Engineer: The binder covers a surface of strands and adjoining loops on a DUF3126 domain-containing protein from Alphaproteobacteria.

The target sequence is: MTPTDIARVQTYLRRLLGSDRVRIVPPARKGLSVEVAVDDEVIGTIHQDNDEGEISYSVHLTILEEDLPPPPRDTAKRPR

The starting design, a 65-residue minibinder, is: SRRRRMRRQIFQELRSLRDRAERGTRNPKRLKAMARSAARMFRYYFPDDEDYREVIELLRAIFRQ

Modelled complex:
């Protein structure tokens, strides 16, 4: 991904997700991935794919179970 | 090729996660989960690849932090 690609993806994702806290981080050196960060925490990576001239971007995000809200209480046993 | 590109991307991700783990992160559990996911993908798509040893070494470095 070029610096121009990174800037364009960042603008798109900030608009799509509604948050200026999203930053697309260039690799620190050759051979590293482009990263997706929120509030200086890396939450994923992004890669450019080219399938017969069709360019796309794939994002890998990871969510921890401990960060999820508790499950809804409607899974509890119903009263008789 | 698509396979060779995917293989390279997995190694790039693991190396980035190692660098982040070594410099410190606000969420080491997430970095470790990302690393496990990338390693699982490598084993799924490249099951007999001899460089899986390097994948394991990267995981060990990430998990040591």
């Amino acid at each position: 991904m070029t610096p121009t690609d990174i800037a364009r993806v960042q603008t798109y994702l900030r608009r799509l997700l509604g948050s200026d806290r999203v930053r697309i981080v260039p690799p620190a050196r050759k051979g590293l991935s482009v990263e997706v960060a929120v509030d200086d925490e890396v939450i994923g990576t992004i890669h450019q794919d080219n399938d017969e001239g069709e360019i796309s971007y794939s994002v890998h995000l990871t969510i921890l179970e401990e960060d999820l809200p508790p499950p809804p209480r409607d899974t509890a046993k119903r009263p008789r | 090729s698509r396979r060779r590109r995917m293989r390279r991307q997995i190694f790039q991700e693991l190396r980035s996660l190692r660098d982040r783990a070594e410099r410190g992160t606000r969420n080491p559990k997430r970095l470790k989960a990302m690393a496990r996911s990338a390693a699982r993908m490598f084993r799924y798509y490249f099951p007999d690849d001899e460089d899986y040893r390097e994948v394991i070494e990267l995981l060990r470095a990430i998990f040591r932090q």

How do the two fit together?

Analyst: The binder's first helix runs past the target's Ser33, Thr45 and His47. Its second helix lies over Ile43, Thr62 and Leu64, and the connecting loop sits beside Glu41. All the structures and binding effects here are computed, and it would take experiments to confirm them.

Engineer: The first round makes E13D in the first helix. What happens?

Analyst: The predicted effect is strongly positive, and this becomes the current lead. Glu13 hydrogen-bonds to the target's Thr45 and His60, with a backbone hydrogen bond to Ser33. Asp13 keeps that backbone bond and stays against Thr45, but its side chain now bonds to Ser33, Thr45 and His47, leaving His60. The charge is the same, so the likely advantage is that the shorter side chain places its carboxylate neatly among these polar groups.

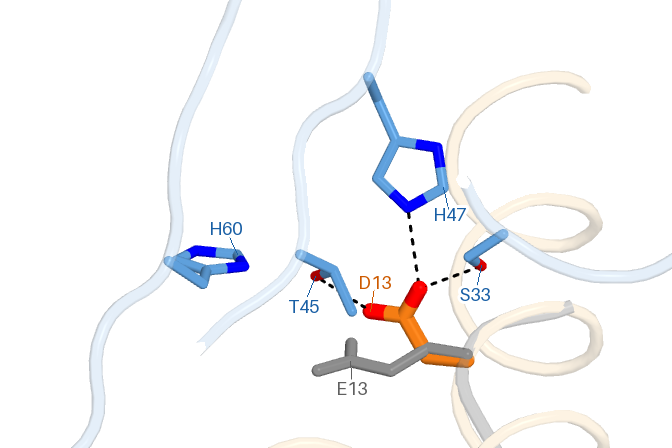
E13D is shown with the target's Ser33, Thr45, His47 and His60, with the old side chain in gray, the new one in orange and target residues in blue. Throughout, dashed lines are the polar contacts of just the one model drawn; the discussion ignores those that don't recur across predictions.

Engineer: What about Q9N, one turn earlier on that helix?

Analyst: It is predicted to stabilize the complex and is carried forward. Gln9 lies against the target's His47 while hydrogen-bonding to Asp49. Asn9 both touches His47 and bonds to it. The binder's Arg5 loses its contact and salt bridge with Asp49, so the shorter amide's fit to the histidine seems to outweigh that cost.

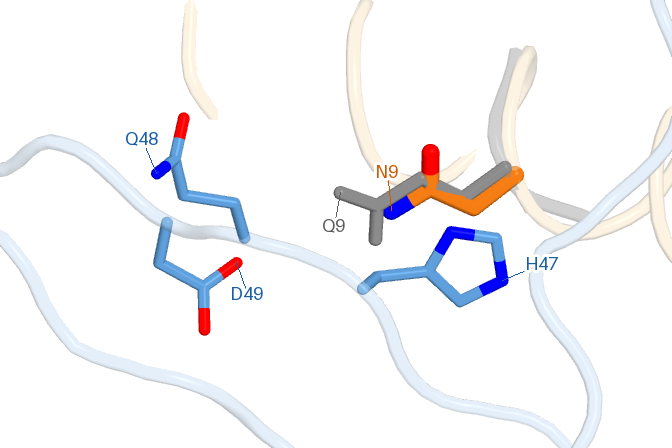
Q9N is shown with the target's His47, Gln48 and Asp49.

Engineer: And Q12D, also in the first helix?

Analyst: That is expected to help, and it joins the current lead. Gln12 touches the target's Gly31 and makes a backbone hydrogen bond to Ser33. Asp12 preserves both and also rests against Leu32 and Ser33, although the binder's Arg5 loses a salt bridge to Asp51. A compact side chain may settle more closely along this stretch of the target.

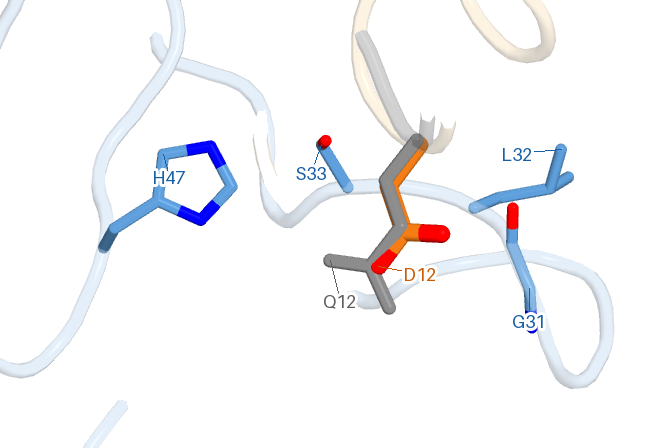
Q12D is shown with the target's Gly31, Leu32, Ser33 and His47.

Engineer: How does A38F fare, in the second helix?

Analyst: The predicted effect is negative, so Ala38 stays. The alanine has no lasting contact with the target, whereas Phe38 leans on His60. The binder's Arg5 also regains its salt bridge to Asp51, and Asp13 presses against His47. These added contacts don't explain the decline.

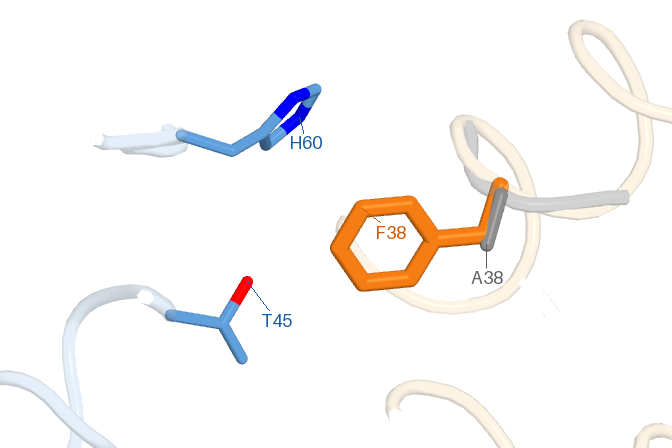
A38F is shown with the target's Thr45 and His60.

Engineer: What does R26E do in the binder's loop?

Analyst: It is predicted to destabilize the complex severely and is dropped. Arg26 hydrogen-bonds to the backbone of the target's Asp39. With Glu26, no reliable binding arrangement emerges, so there are no new contacts to describe. Repulsion is a plausible cause, since the mutation puts a negative charge near the target's Asp39, Asp40 and Glu41.

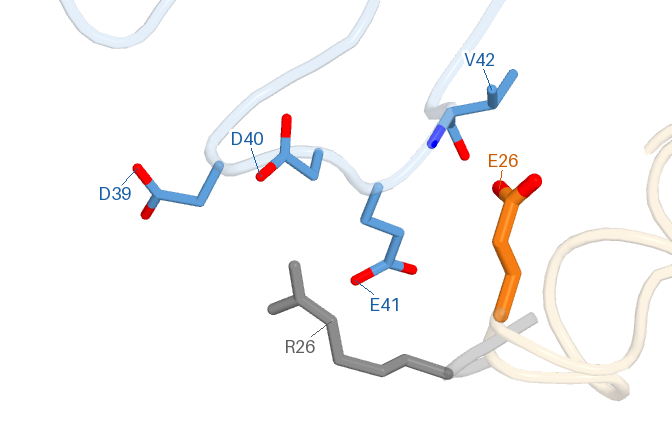
R26E, laid onto the earlier design's pose, is shown with the target's Asp39, Asp40, Glu41 and Val42.

Engineer: The next round combines R26P with M41K in the second helix. What is the outcome?

Analyst: Together they are expected to help, and both enter the current lead. Pro26 gives up the arginine's bond to Asp39 and sits against the target's Glu41. Neither Met41 nor Lys41 on the binder has a persistent target contact. The binder's Ser37 also recovers a hydrogen bond to His60 that the starting design has. Proline may steady the loop, but neither mutation can be credited alone. The pair does show that Arg26 is replaceable, which fits the idea that glutamate's charge is the trouble there.

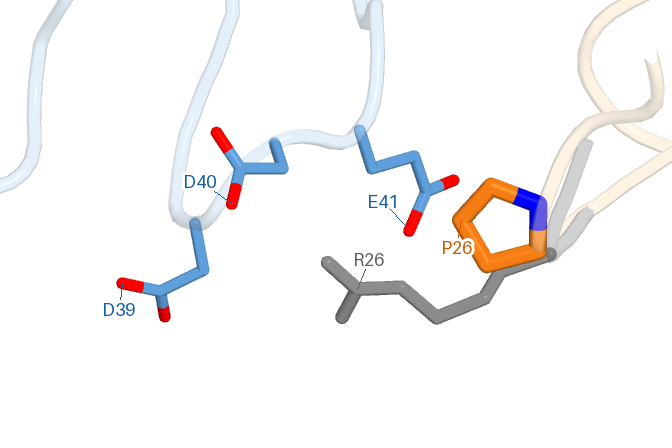
R26P is shown with the target's Asp39, Asp40 and Glu41.

Engineer: What about R23M, in the first helix?

Analyst: The predicted effect is neutral, and the current lead stands. The binder's Arg23 sits near the target's Arg29, a pairing of like charges. Met23 removes that pairing but finds no regular contact of its own. Any repulsion there appears to cost little.

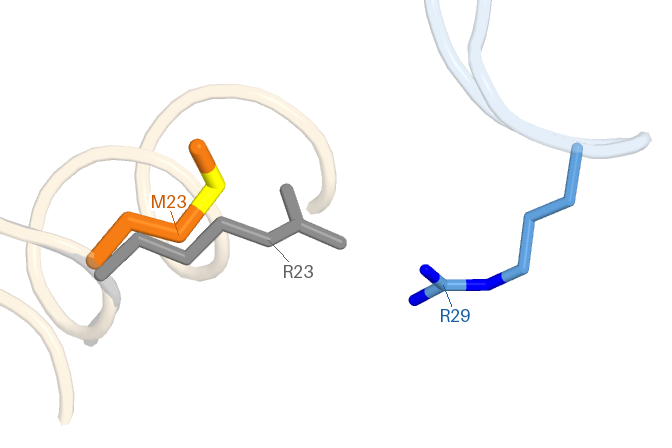
R23M is shown with the target's Arg29.

Engineer: And returning to binder position 9 with N9T?

Analyst: This is expected to hurt, so Asn9 remains. Thr9 still touches the target's His47 but lacks asparagine's hydrogen bond to it. The binder also loses the bonds from Arg5 to the Asn50 backbone and from Ser37 to His60. With glutamine and threonine both behind asparagine, the position seems to need a polar group at just the reach to bond with His47.

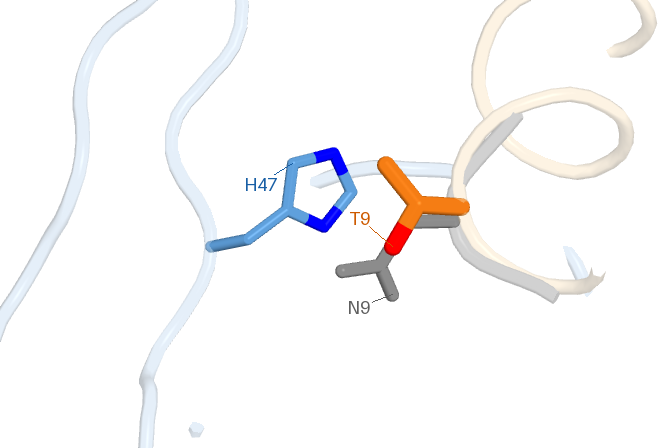
N9T is shown with the target's His47.

Engineer: Does R18Q, in the first helix, change anything?

Analyst: Predicted binding is essentially unchanged, and the mutation is not kept. The binder's Arg18 is another positive charge near the target's Arg29, while Gln18 is uncharged and makes no sustained contact. As at position 23, relieving the like-charge pairing brings no clear benefit.

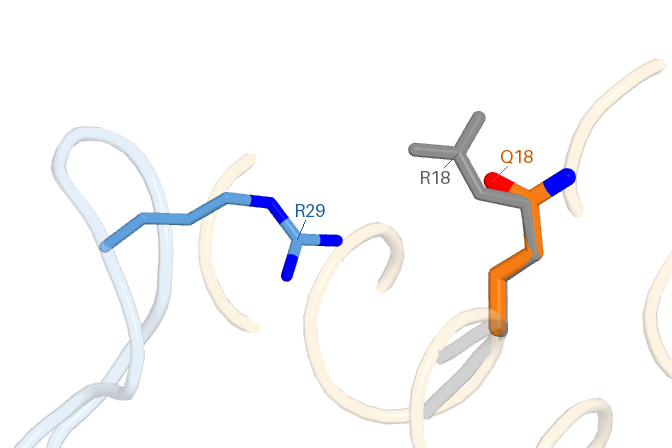
R18Q is shown with the target's Arg29.

Engineer: What happens with R30E, in the second helix?

Analyst: The predicted effect is strongly negative, so Arg30 stays. That arginine forms salt bridges with the target's Glu41 and Asp67, lies across Ile43, Thr62 and Leu64, and hydrogen-bonds to the Thr62 backbone. The Glu30 variant cannot be placed on the target with confidence. Reversing the charge probably turns attraction to those acidic residues into repulsion.

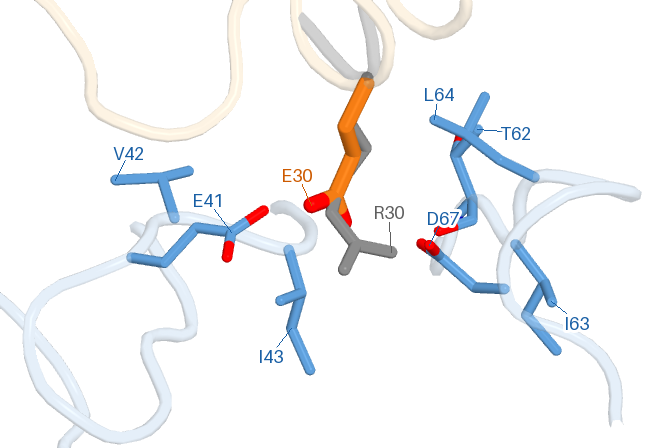
R30E, laid onto the earlier design's pose, is shown with the target's Glu41, Val42, Ile43, Thr62, Ile63, Leu64 and Asp67.

Engineer: How about N27Q, in the loop?

Analyst: It is predicted to destabilize the complex and is set aside. Asn27 both touches and hydrogen-bonds to the target's Glu41, while Gln27 only touches it. The binder's Pro26 also comes away from Glu41, and Ser37 loses its bond to His60. The extra methylene may carry the amide out of bonding position and nudge the loop.

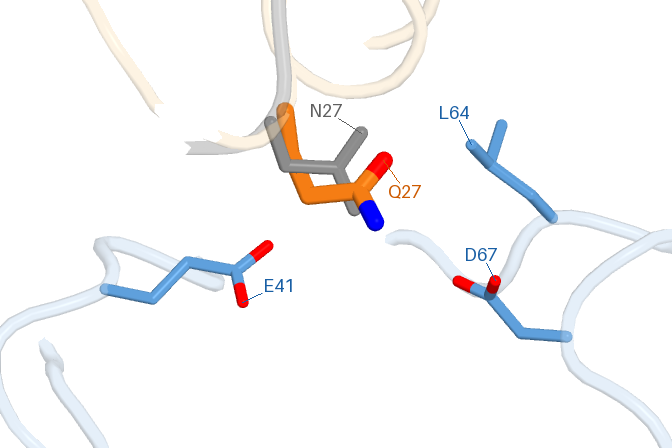
N27Q is shown with the target's Glu41, Leu64 and Asp67.

Engineer: And R30K?

Analyst: That is expected to hurt, though less than glutamate does, and the current lead is unchanged. Lys30 retains the salt bridge to the target's Glu41 and the contact with Ile43, Thr62 and Leu64. It loses arginine's links to Asp67 and the Thr62 backbone, and the binder's Ser37 again lets go of His60. Positive charge appears to be only part of the requirement: arginine's broad guanidinium group can engage more partners at once than lysine's amine.

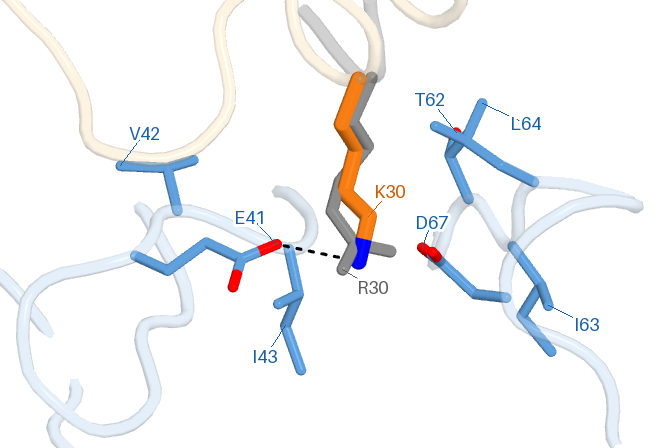
R30K is shown with the target's Glu41, Val42, Ile43, Thr62, Ile63, Leu64 and Asp67.

Engineer: What about K29R, next door on the binder?

Analyst: It is expected to make little difference, so Lys29 is retained. The lysine rests against the target's Leu64 and Glu66 and forms a salt bridge with Glu66. Arginine keeps the Glu66 interactions but leaves Leu64. Elsewhere, the binder's Asn27 gains a hydrogen bond to Asp67 while Ser37 loses its bond to His60. Either positive side chain seems adequate here.

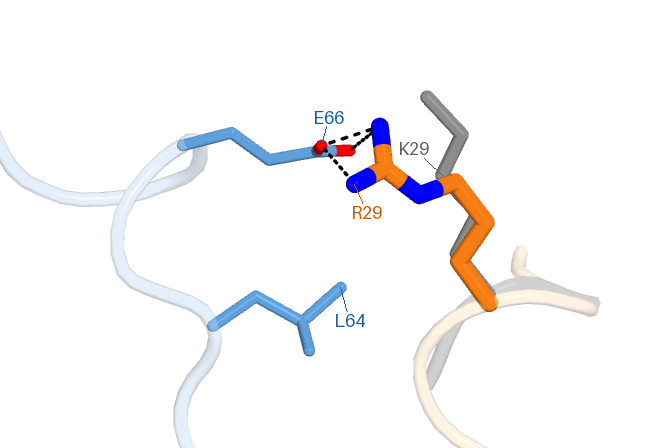
The binder's K29R is shown with the target's Leu64 and Glu66.

Engineer: What does D19S do, back in the first helix?

Analyst: The predicted effect is neutral, and Asp19 stays. The aspartate forms a salt bridge with the target's Arg29, and Ser19 makes no stable contact in its place. That bridge appears to contribute little, perhaps because water competes for both charges.

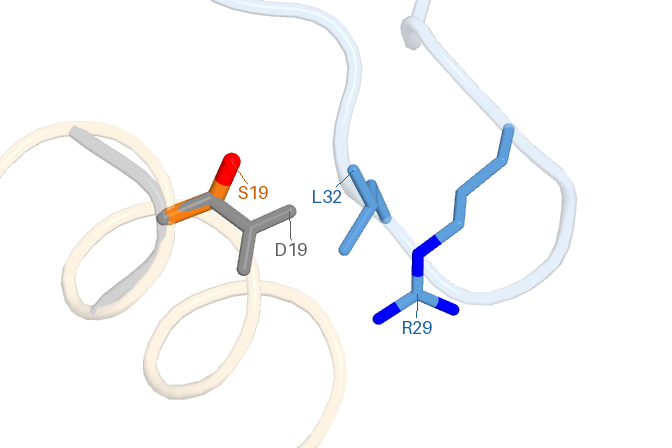
D19S is shown with the target's Arg29 and Leu32.

Engineer: What if D13S and D19E are made together?

Analyst: The pair is predicted to destabilize the complex greatly, and neither is adopted. Ser13 keeps its bonds to the target's Ser33 but loses aspartate's hold on Thr45 and His47. The binder's Asn9 also loses its bond to His47. Glu19 preserves the salt bridge to the target's Arg29 and adds contact with Leu32. The disrupted network around position 13 is the likelier cause, especially as position 19 tolerates serine, but this round does not separate the two mutations.

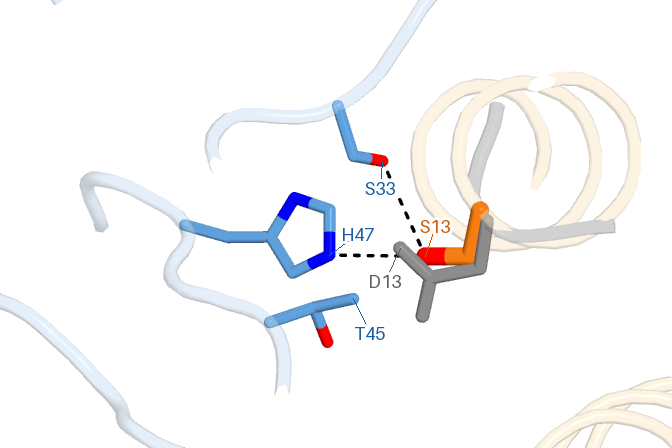
D13S is shown with the target's Ser33, Thr45 and His47.

Engineer: And R2Y, at the start of the first helix?

Analyst: It is expected neither to help nor to hurt, so the current lead remains. Arg2 forms a salt bridge with the target's Asp51, whereas Tyr2 does not consistently touch the target. The binder's Ser37 loses its bond to His60 as well. That bond disappears in both neutral and unfavorable rounds, so its loss alone says little.

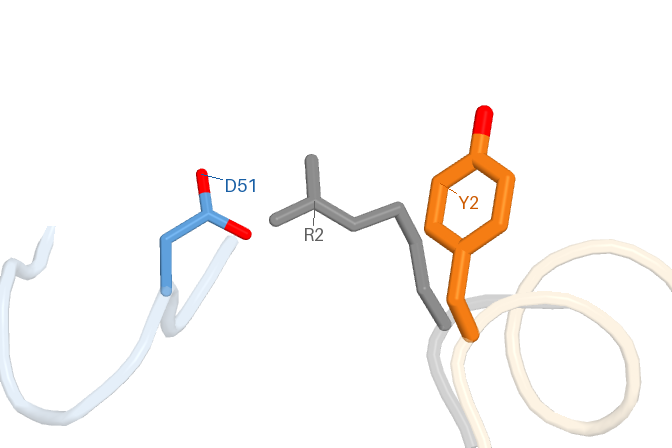
R2Y is shown with the target's Asp51.

Engineer: Which design is best overall?

Analyst: It is the one carrying Q9N, Q12D, E13D, R26P and M41K. Its predicted binding is far better than the starting design's, and its interface is modelled with confidence.

Its sequence is: SRRRRMRRNIFDDLRSLRDRAERGTPNPKRLKAMARSAARKFRYYFPDDEDYREVIELLRAIFRQ

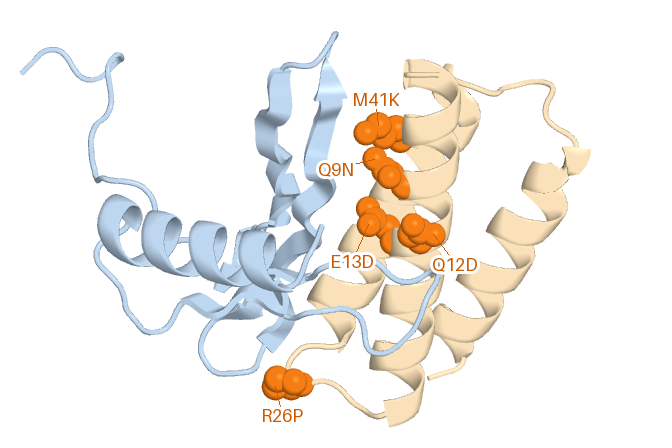
The whole final complex is shown with the target in pale blue, the binder in pale orange and the side chains that differ from the start as orange spheres.

Engineer: So what does this target want from a binder?

Analyst: Along the first helix, the predictions favor short polar side chains: Asp13 bonding to the target's Ser33, Thr45 and His47, Asn9 bonding to His47, and Asp12 fitting against Gly31 through Ser33. At the acidic patch, they favor Arg30 spanning the target's Glu41 and Asp67, with Asn27 also bonded to Glu41. The binder's Pro26 and Lys41 are favored as a pair, and its position 29 accepts lysine or arginine. Binder positions 2, 18, 19 and 23 each tolerate losing their charge.

The predictions argue against glutamate at binder positions 26 or 30, phenylalanine at 38, and serine at 13 combined with glutamate at 19. They also disfavor even modest swaps at 9, 27 and 30 that keep a side chain touching the target but give up its hydrogen bonds.